The target is a PDZ domain-containing protein from Rotaria socialis.

Target sequence: MSTYTMLHVTIQRDSNSVPWGFRMAGGRDHGGPLQIQTVNPNSLSERCGMRTNDYILRIGQISAEFLQHQEAHELIKRQSNVLDLILQRGAVPTTADYNSRANFPTHQPAQHRPPAHVVPQSQYQPPPQHHSSQVFI

Starting binder, a nanobody numbered sequentially along its chain: QVKLEESGGGLVQAGGSLRLSCAASGSTSSINIMGWFRQAPGKEREFVADIIVEDGKTYYADSVKGRFTIYRDNYKNTVYLQMNSLKPEDTAVYYCNAIGPWYGGSYWGQGTQVTVSS

The predicted pose of the binder on its target:
Amino acid sequence: MSTYTMLHVTIQRDSNSVPWGFRMAGGRDHGGPLQIQTVNPNSLSERCGMRTNDYILRIGQISAEFLQHQEAHELIKRQSNVLDLILQRGAVPTTADYNSRANFPTHQPAQHRPPAHVVPQSQYQPPPQHHSSQVFI
Amino acid sequence: QVKLEESGGGLVQAGGSLRLSCAASGSTSSINIMGWFRQAPGKEREFVADIIVEDGKTYYADSVKGRFTIYRDNYKNTVYLQMNSLKPEDTAVYYCNAIGPWYGGSYWGQGTQVTVSS
């Protein structure tokens, strides 16, 4: 009984000038998980099965669970002709659970975290306009 | 918590075969993807293959496609990597990896050495 689906998506392109075709939001520095915000119609990403609201768990070999937004962007930018992703569709940690875990390695028991994580749990804010308004190549 | 134990590594001549096994124990119901990475001395760890538990779909790195086959025994929570037509460049420590959802974690085995001599 699972309220989510996990997907392995491999997007191939002929050159670095071809955009992947999606925009993402979130990241540790934004208080929430990395999430696909838009998928461009008829893009490589759409044809490979990516959907709006998918959560990004792995980029290549790197766990994306607690990456900062810019870290994820740079990691995707470094990919050449193949972008390999693990996505989760559905069920995602609450903002409070996310912030509680963001200061610990993903495979270790939870540990005490800084008091700054008492910020409001209910806010998973919209992506920053200057980063979330476009597909980065 | 999940524990992963790899086995089946060893020394083999080029052109030979090995089968790696990774047995998962503990809270295994949270595991959604099982797979293999490898790391040769002085190199970054690289993806080899994985399998989606729910539907059995598999994915392979281009360097091993056609030579390696990943499969899973649903009954035993064990994933296997059949490695055929081995090359010296396949020499590495092979690590089992299991990934759950956001709360399910990411787990690594201790690794098993594969050495392919020419």
């Amino acid at each position: 009984m699972s309220t989510y689906t996990m997907l392995h998506v491999t997007i191939q392109r002929d050159s670095n000038s071809v955009p992947w075709g999606f925009r993402m939001a979130g990241g540790r520095d934004h208080g929430g998980p990395l999430q696909i915000q838009t998928v461009n119609p008829n893009s490589l990403s759409e044809r490979c099965g990516m959907r709006t609201n998918d959560y990004i768990l792995r980029i290549g070999q790197i766990s994306a669970e607690f990456l900062q937004h810019q870290e994820a962007h740079e990691l995707i930018k470094r990919q050449s002709n193949v972008l390999d992703l693990i996505l989760q569709r559905g069920a995602v940690p609450t903002t409070a659970d996310y912030n509680s875990r963001a200061n610990f390695p993903t495979h270790q028991p939870a540990q005490h975290r800084p008091p700054a994580h008492v910020v409001p749990q209910s806010q998973y804010q919209p992506p920053p306009q200057h980063h979330s308004s476009q597909v980065f190549i | 918590q999940v524990k992963l134990e790899e086995s089946g590594g060893g020394l083999v001549q080029a052109g030979g075969s090995l089968r790696l096994s990774c047995a998962a124990s503990g809270s295994t119901s949270s595991i959604n993807i099982m797979g293999w990475f490898r790391q040769a001395p002085g190199k970054e760890r690289e993806f080899v293959a994985d399998i989606i538990v729910e539907d059995g779909k598999t994915y392979y790195a281009d360097s091993v496609k056609g030579r390696f086959t990943i499969y899973r025994d649903n009954y035993k929570n064990t994933v296997y990597l059949q490695m055929n037509s081995l090359k010296p460049e396949d020499t590495a420590v092979y690590y089992c990896n299991a990934i759950g959802p956001w709360y399910g974690g990411s787990y690594w085995g201790q690794g098993t050495q594969v050495t392919v001599s020419s």

All structures here are computed rather than measured, so every effect on binding is a prediction.

Q: Is the binder mutation D50Y predicted to strengthen or weaken the complex with the target?

A: It weakens the modelled complex greatly. In the parent sequence, D50 of CDR2 hydrogen-bonds to target H8, rests against it, and forms a salt bridge with target R58. The variant cannot be placed reliably on the target. Tyrosine removes the charge and adds a bulky ring, and either could be responsible. D50 stays.

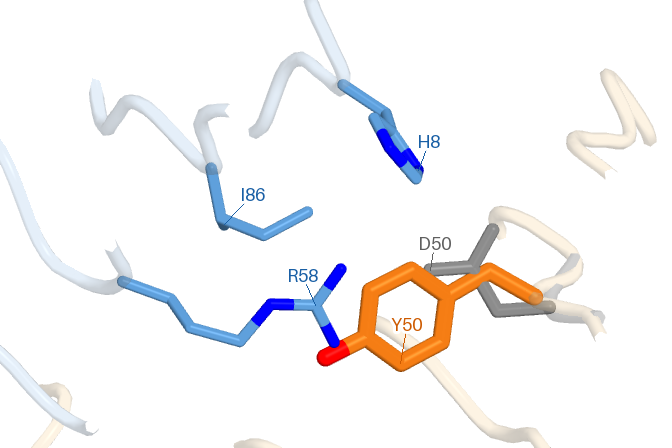
D50Y laid onto the parent pose, with the old side chain gray, the new one orange, and target H8, R58 and I86 blue. These views use one predicted model apiece and draw its polar contacts as dashes; the text goes by what most predictions agree on, which may be fewer bonds.

Q: Were the binder to carry both D50Y and Y103H, how would it fare relative to the parent sequence?

A: Likely far worse. Y103 in CDR3 normally lies against target P93, D97 and R101, but this variant has no dependable binding geometry. Histidine offers a smaller, more polar ring. Since D50Y alone is already very damaging, the pair says little about position 103, and neither mutation is kept.

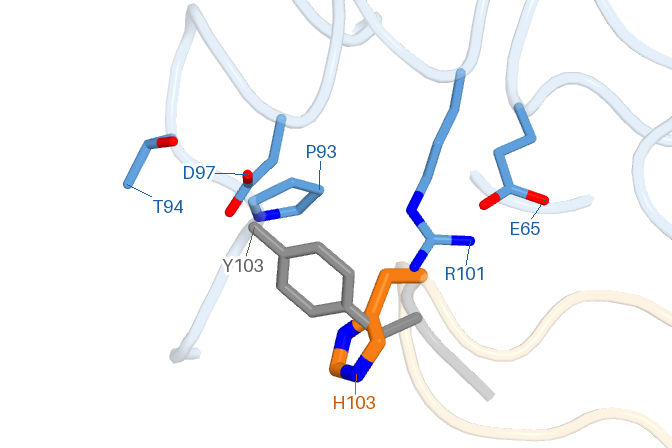
Y103H overlaid on the parent pose, near target E65, P93, D97 and R101.

Q: Is predicted binding enhanced by the variant combining I33L and G100I?

A: No, it is predicted to diminish. I33 in CDR1 makes hydrophobic contact with target M6 and I86, while G100 in CDR3 only grazes target M6 and L57. The variant's position is uncertain. Leucine's different branching may fit less well, or isoleucine may crowd the space around glycine. Both mutations are dropped.

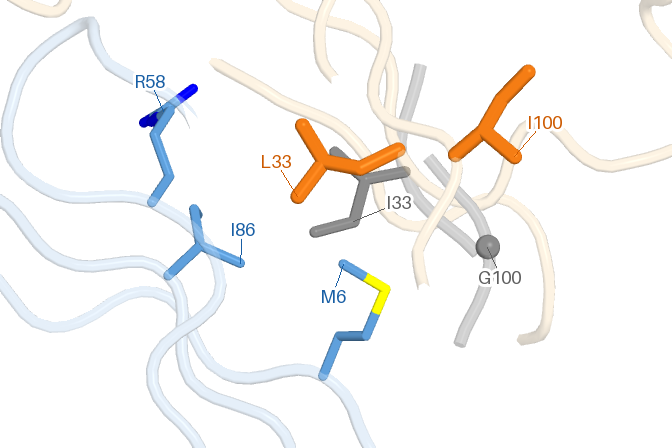
I33L and G100I with target M6, R58 and I86.

Q: Do N32L and Y59F together strengthen or weaken the modelled complex?

A: They are predicted to weaken it. N32 in CDR1 hydrogen-bonds to target Y4 and touches both Y4 and M6, and Y59 in CDR2 leans on target H8. Each mutation removes a hydrogen-bonding group, which may matter, but the new contacts are too uncertain to confirm this. The parent sequence stands.

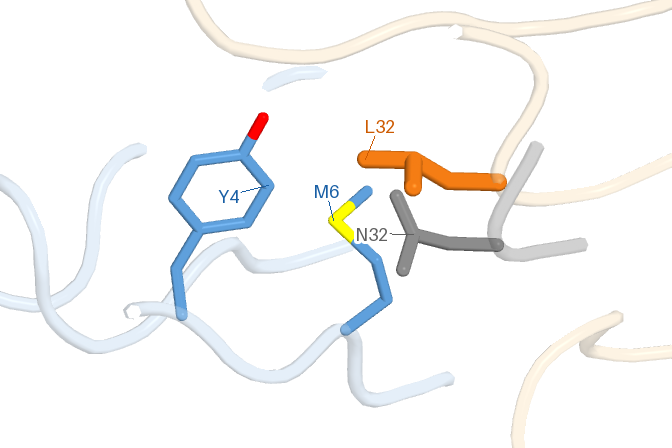
N32L beside target Y4 and M6.

Q: How would a binder carrying E54R and G100Y compare with the parent sequence?

A: Likely worse. E54 in CDR2 only brushes target Y4 and T5, and binder G100 has similarly faint contact with target M6 and L57. These contacts explain little, and the variant has no clear placement. Both variants that enlarge G100 lose ground, which hints at limited room, though neither isolates that mutation. The pair is discarded.

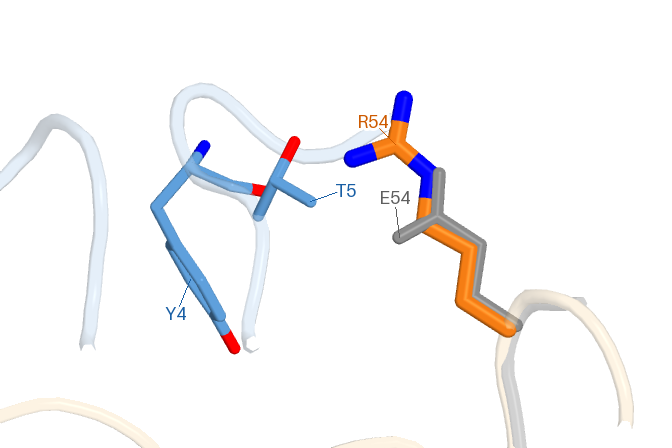
E54R overlaid on the parent pose, beside target Y4 and T5.

Q: Is binding expected to be enhanced by the D50S variant?

A: No, the expected binding is diminished. Serine is small and polar, but it is shorter than aspartate and has no charge to pair with target R58. It may also struggle to reach target H8, although no trustworthy structure emerges to show this. D50 is retained.

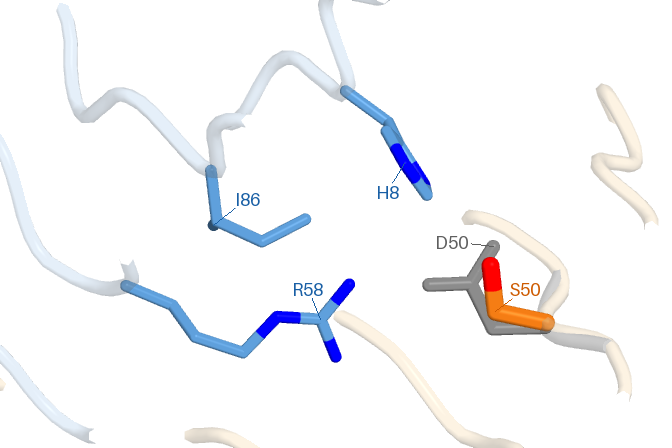
D50S on the parent pose, with target H8, R58 and I86.

Q: Does D50Q strengthen or weaken the computed complex?

A: It weakens the computed complex, leaving the binder's orientation unresolved. Glutamine could in principle hydrogen-bond to target H8, but it is longer than aspartate and cannot form a salt bridge with target R58. Polarity alone seems insufficient here, so the parent sequence continues unchanged.

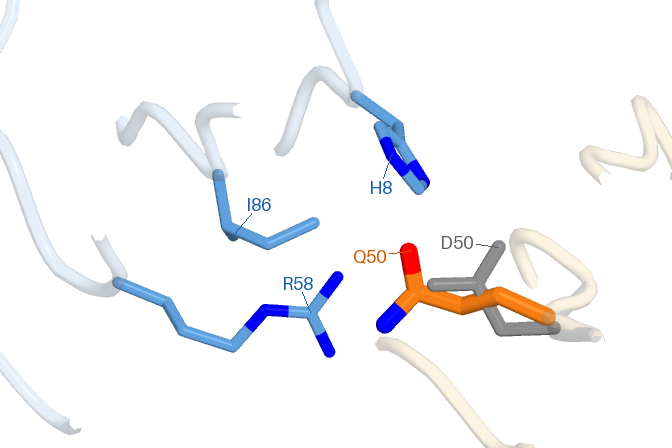
D50Q on the parent pose, with target H8, R58 and I86.

Q: Were the binder to carry S106L, how would it fare against the target?

A: Likely far better than the parent sequence. S106 in CDR3 scarcely reaches target H107, whereas leucine settles against target S63. Elsewhere, binder framework residue F37 gains contact with target G60 and binder I99 with target I86, while binder N32 loses its packing against target Y4. The larger nonpolar side chain probably covers surface that serine leaves open. This variant becomes the parent sequence.

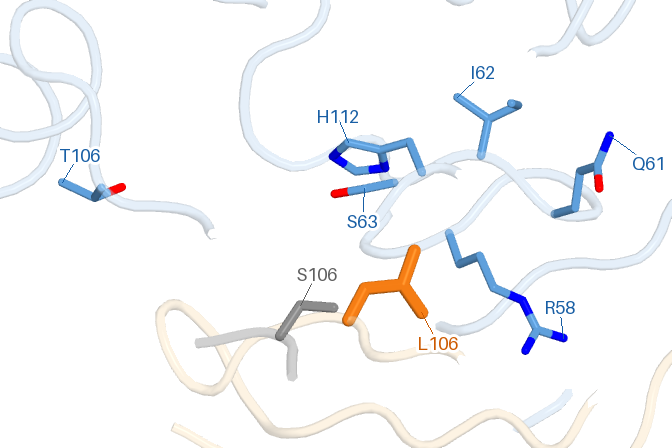
S106L with target R58, Q61, I62 and S63.

Q: Does the W102K variant enhance predicted binding?

A: No, predicted binding is sharply diminished. W102 in CDR3 nestles among target P33, L57, E65, P93 and Y98, and its backbone hydrogen-bonds to target Q88. With lysine, no convincing complex forms in the model. A slender, charged chain presumably cannot replace a broad ring in this largely nonpolar site. W102 stays.

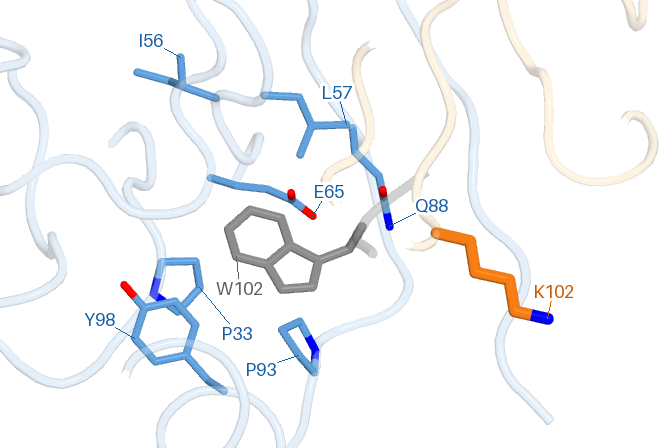
W102K on the parent pose, among target P33, L57, E65, Q88, P93 and Y98.

Q: Are W102H and Y103D together expected to strengthen or weaken the complex?

A: They are expected to weaken it severely. Next to binder W102, Y103 now lies against target F66, P93 and R101 and makes a backbone hydrogen bond to target E65. The variant's own contacts cannot be established. Shrinking one ring and replacing the other with an acid probably sacrifices much packing surface, though the two effects cannot be separated. Neither mutation is carried forward.

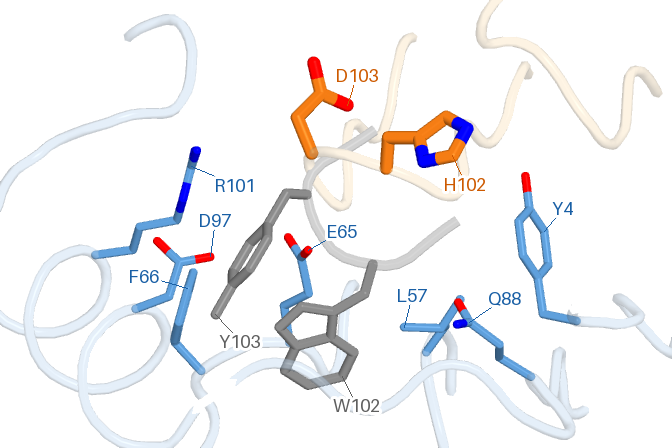
W102H and Y103D on the parent pose, with target L57, E65, F66, Q88 and R101.

Q: With I52N, how would the binder fare relative to the parent sequence?

A: Likely better. I52 in CDR2 merely skims target M6, L7 and H8, whereas asparagine hydrogen-bonds to the backbone of M6. Binder I99 also gains contact with that methionine. The target strand appears to offer an available backbone group, which an amide can satisfy and a hydrocarbon cannot. I52N joins S106L in the parent sequence.

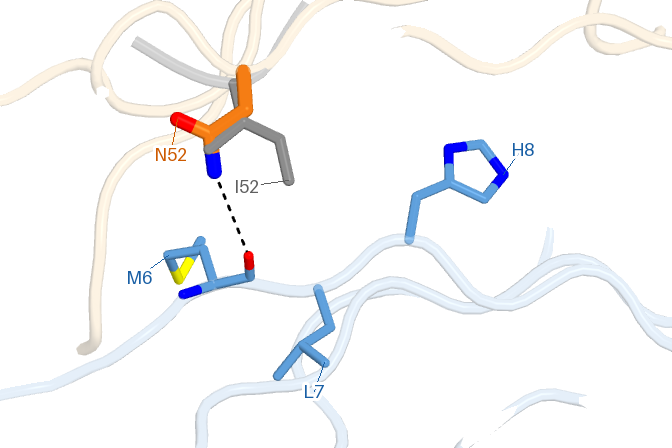
I52N alongside target M6, L7 and H8.

Q: Is modelled binding enhanced by the D50P variant?

A: No, modelled binding falls steeply. In the current parent sequence, D50 still touches and hydrogen-bonds to target H8. Proline has no polar side-chain group and restricts the backbone, so it may both lose that bond and distort CDR2. The variant finds no reliable seat on the target and is set aside.

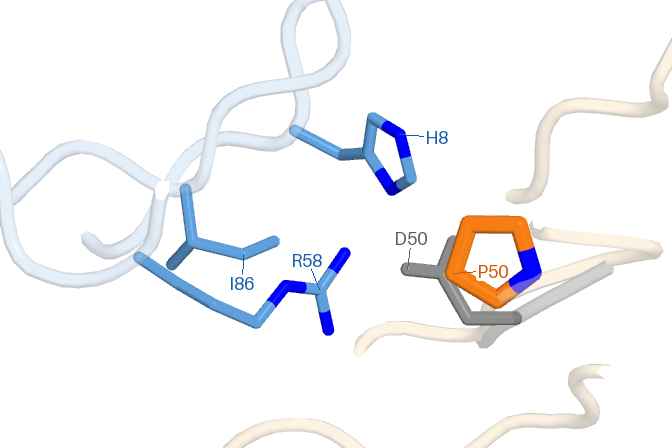
D50P on the parent pose, with target H8, R58 and I86.

Q: Does combining N97F with P101M strengthen or weaken the predicted complex?

A: It weakens the predicted complex greatly. Both positions lie in CDR3, where N97 hydrogen-bonds to target R58 and P101 rests on target Y4. Phenylalanine cannot make that hydrogen bond, and methionine gives up proline's rigidity. Either loss could explain why the variant's placement is in doubt, and both mutations are rejected.

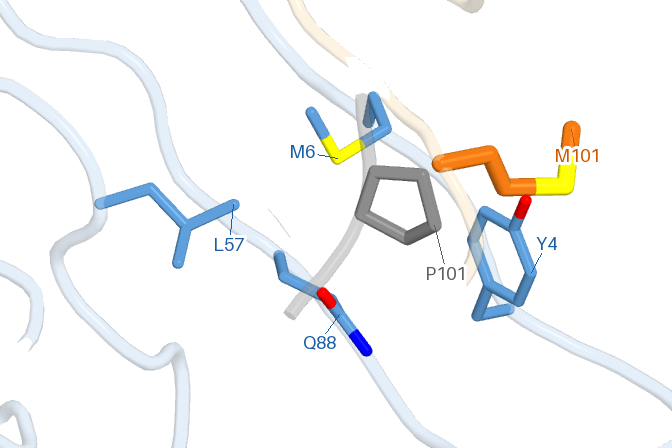
P101M on the parent pose, with target Y4, M6, L57 and Q88.

Q: Were the binder to carry G104I and G105P, how would it compare with the parent sequence?

A: Likely far worse. Neither CDR3 glycine touches the target consistently, and the variant's arrangement is unclear, so contacts do not explain the result. Glycine allows backbone angles that isoleucine and proline resist, and the loop may need these to position binder W102 and Y103. Both glycines remain.

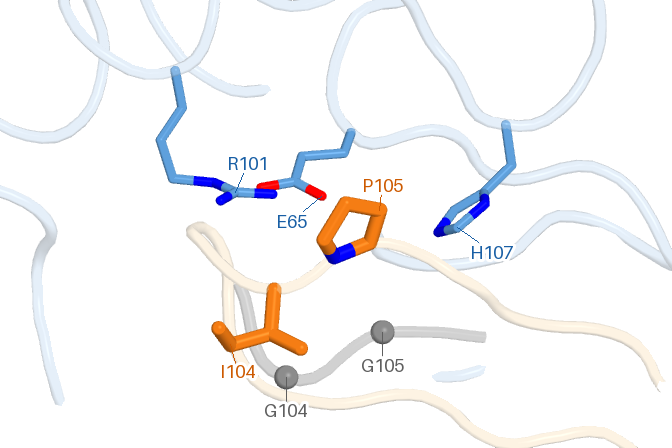
G104I and G105P with target E65, R101 and H107.

Q: Is binding predicted to be enhanced by the L106G variant?

A: No, it is predicted to be greatly diminished. Glycine removes the side chain that lies against target S63, and the binder no longer takes up a well-defined position. Together with the earlier gain from S106L, this suggests that bulk at 106 matters, although extra loop flexibility may contribute too. L106 is retained.

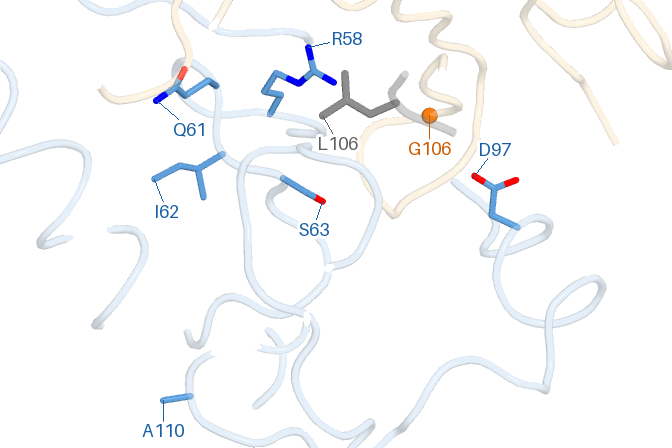
L106G with target R58, Q61, I62 and S63.

Q: Does D50G strengthen or weaken the modelled complex?

A: It weakens the modelled complex by a wide margin. Glycine has no side chain to touch or hydrogen-bond to target H8, and no credible bound arrangement appears. Since smaller and larger replacements alike do worse, aspartate probably supplies a particular combination of reach and charge. The parent sequence keeps D50.

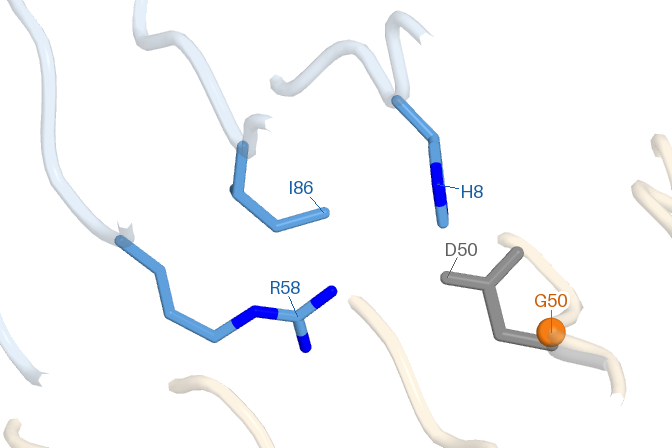
D50G on the parent pose, with target H8, R58 and I86.

Q: How would the binder fare against the target with both Y103F and L106F?

A: Likely better than the parent sequence. F103 loses tyrosine's hydrogen bond to the backbone of target D97 but packs against that residue instead. It keeps its contacts with target F66, P93 and R101, and its backbone hydrogen bond to target E65. F106 still meets target S63 and now also reaches target R58, whose flat charged group can suit an aromatic ring. Binder I99 loses contact with target M6 and I86. Neither mutation can be credited alone, and both enter the parent sequence.

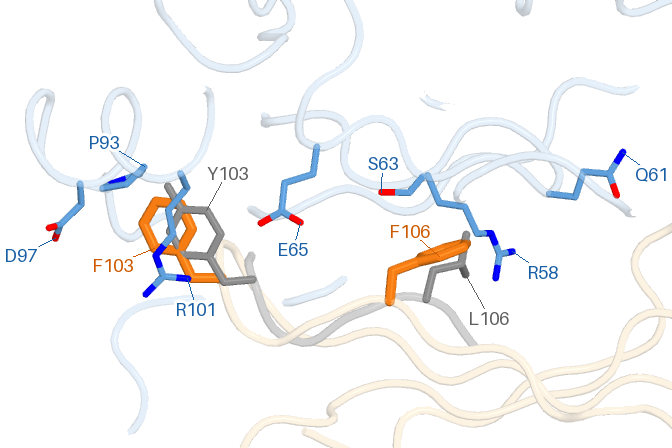
Y103F and L106F with target R58, S63, E65, P93, D97 and R101.

Q: Is computed binding enhanced by the I33Y variant?

A: No, computed binding is much diminished. Tyrosine preserves the contacts with target M6 and I86, and adds packing against target H8 and a hydrogen bond to its backbone. However, the binder shifts, and its N52 and Y59 lose their hydrogen bonds to the backbone of target M6 and H8, respectively. The larger ring seems to gain local contacts by displacing its neighbours. I33 stays.

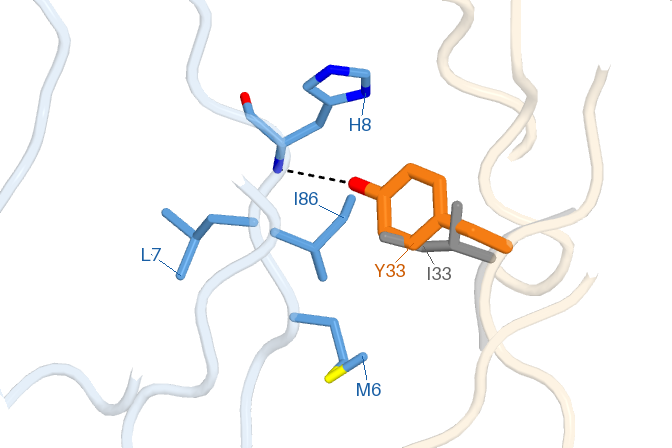
I33Y with target M6, L7, H8 and I86.

The best design overall differs from the start by I52N, Y103F and S106F. It is predicted to bind far better than the starting nanobody, and its interface is modelled with confidence.

Final sequence: QVKLEESGGGLVQAGGSLRLSCAASGSTSSINIMGWFRQAPGKEREFVADINVEDGKTYYADSVKGRFTIYRDNYKNTVYLQMNSLKPEDTAVYYCNAIGPWFGGFYWGQGTQVTVSS

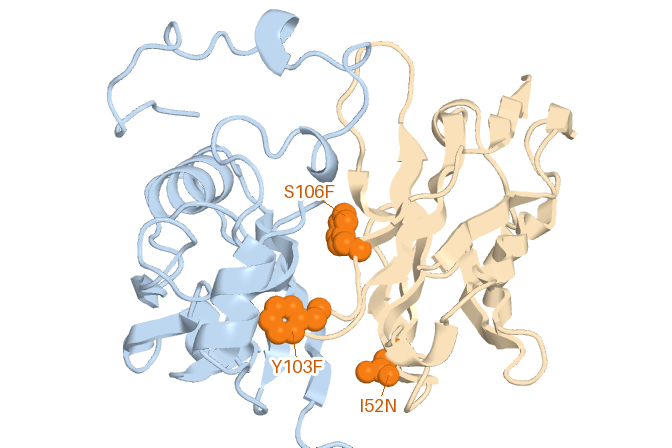
The whole final complex, with the target pale blue, the binder pale orange, and side chains that differ from the start as orange spheres.

Against this target, the predictions favor a CDR3 that presents large, mostly nonpolar side chains. Binder W102 occupies the site lined by target P33, Y55, L57, P93 and Y98, and an aromatic ring at binder 103 lies against target F66, P93 and R101. At binder 106, leucine or phenylalanine covers target S63, with phenylalanine extending to target R58.

Along the target strand bearing M6 and H8, the predictions favor closely fitted polar groups. Binder D50 engages target H8 and R58, while binder N52 and Y59 hydrogen-bond to the strand's backbone. Beside them, binder I33 supplies a compact hydrophobic contact with target M6 and I86.

The predictions disfavor replacing binder D50, putting lysine at 102, removing the side chain at 106, or enlarging 33 to tyrosine. Less certainly, because the evidence comes from paired mutations, they also favor preserving the hydrogen bonds of binder N32 and N97, along with G100, P101, G104 and G105, which probably shape the CDR3 loop.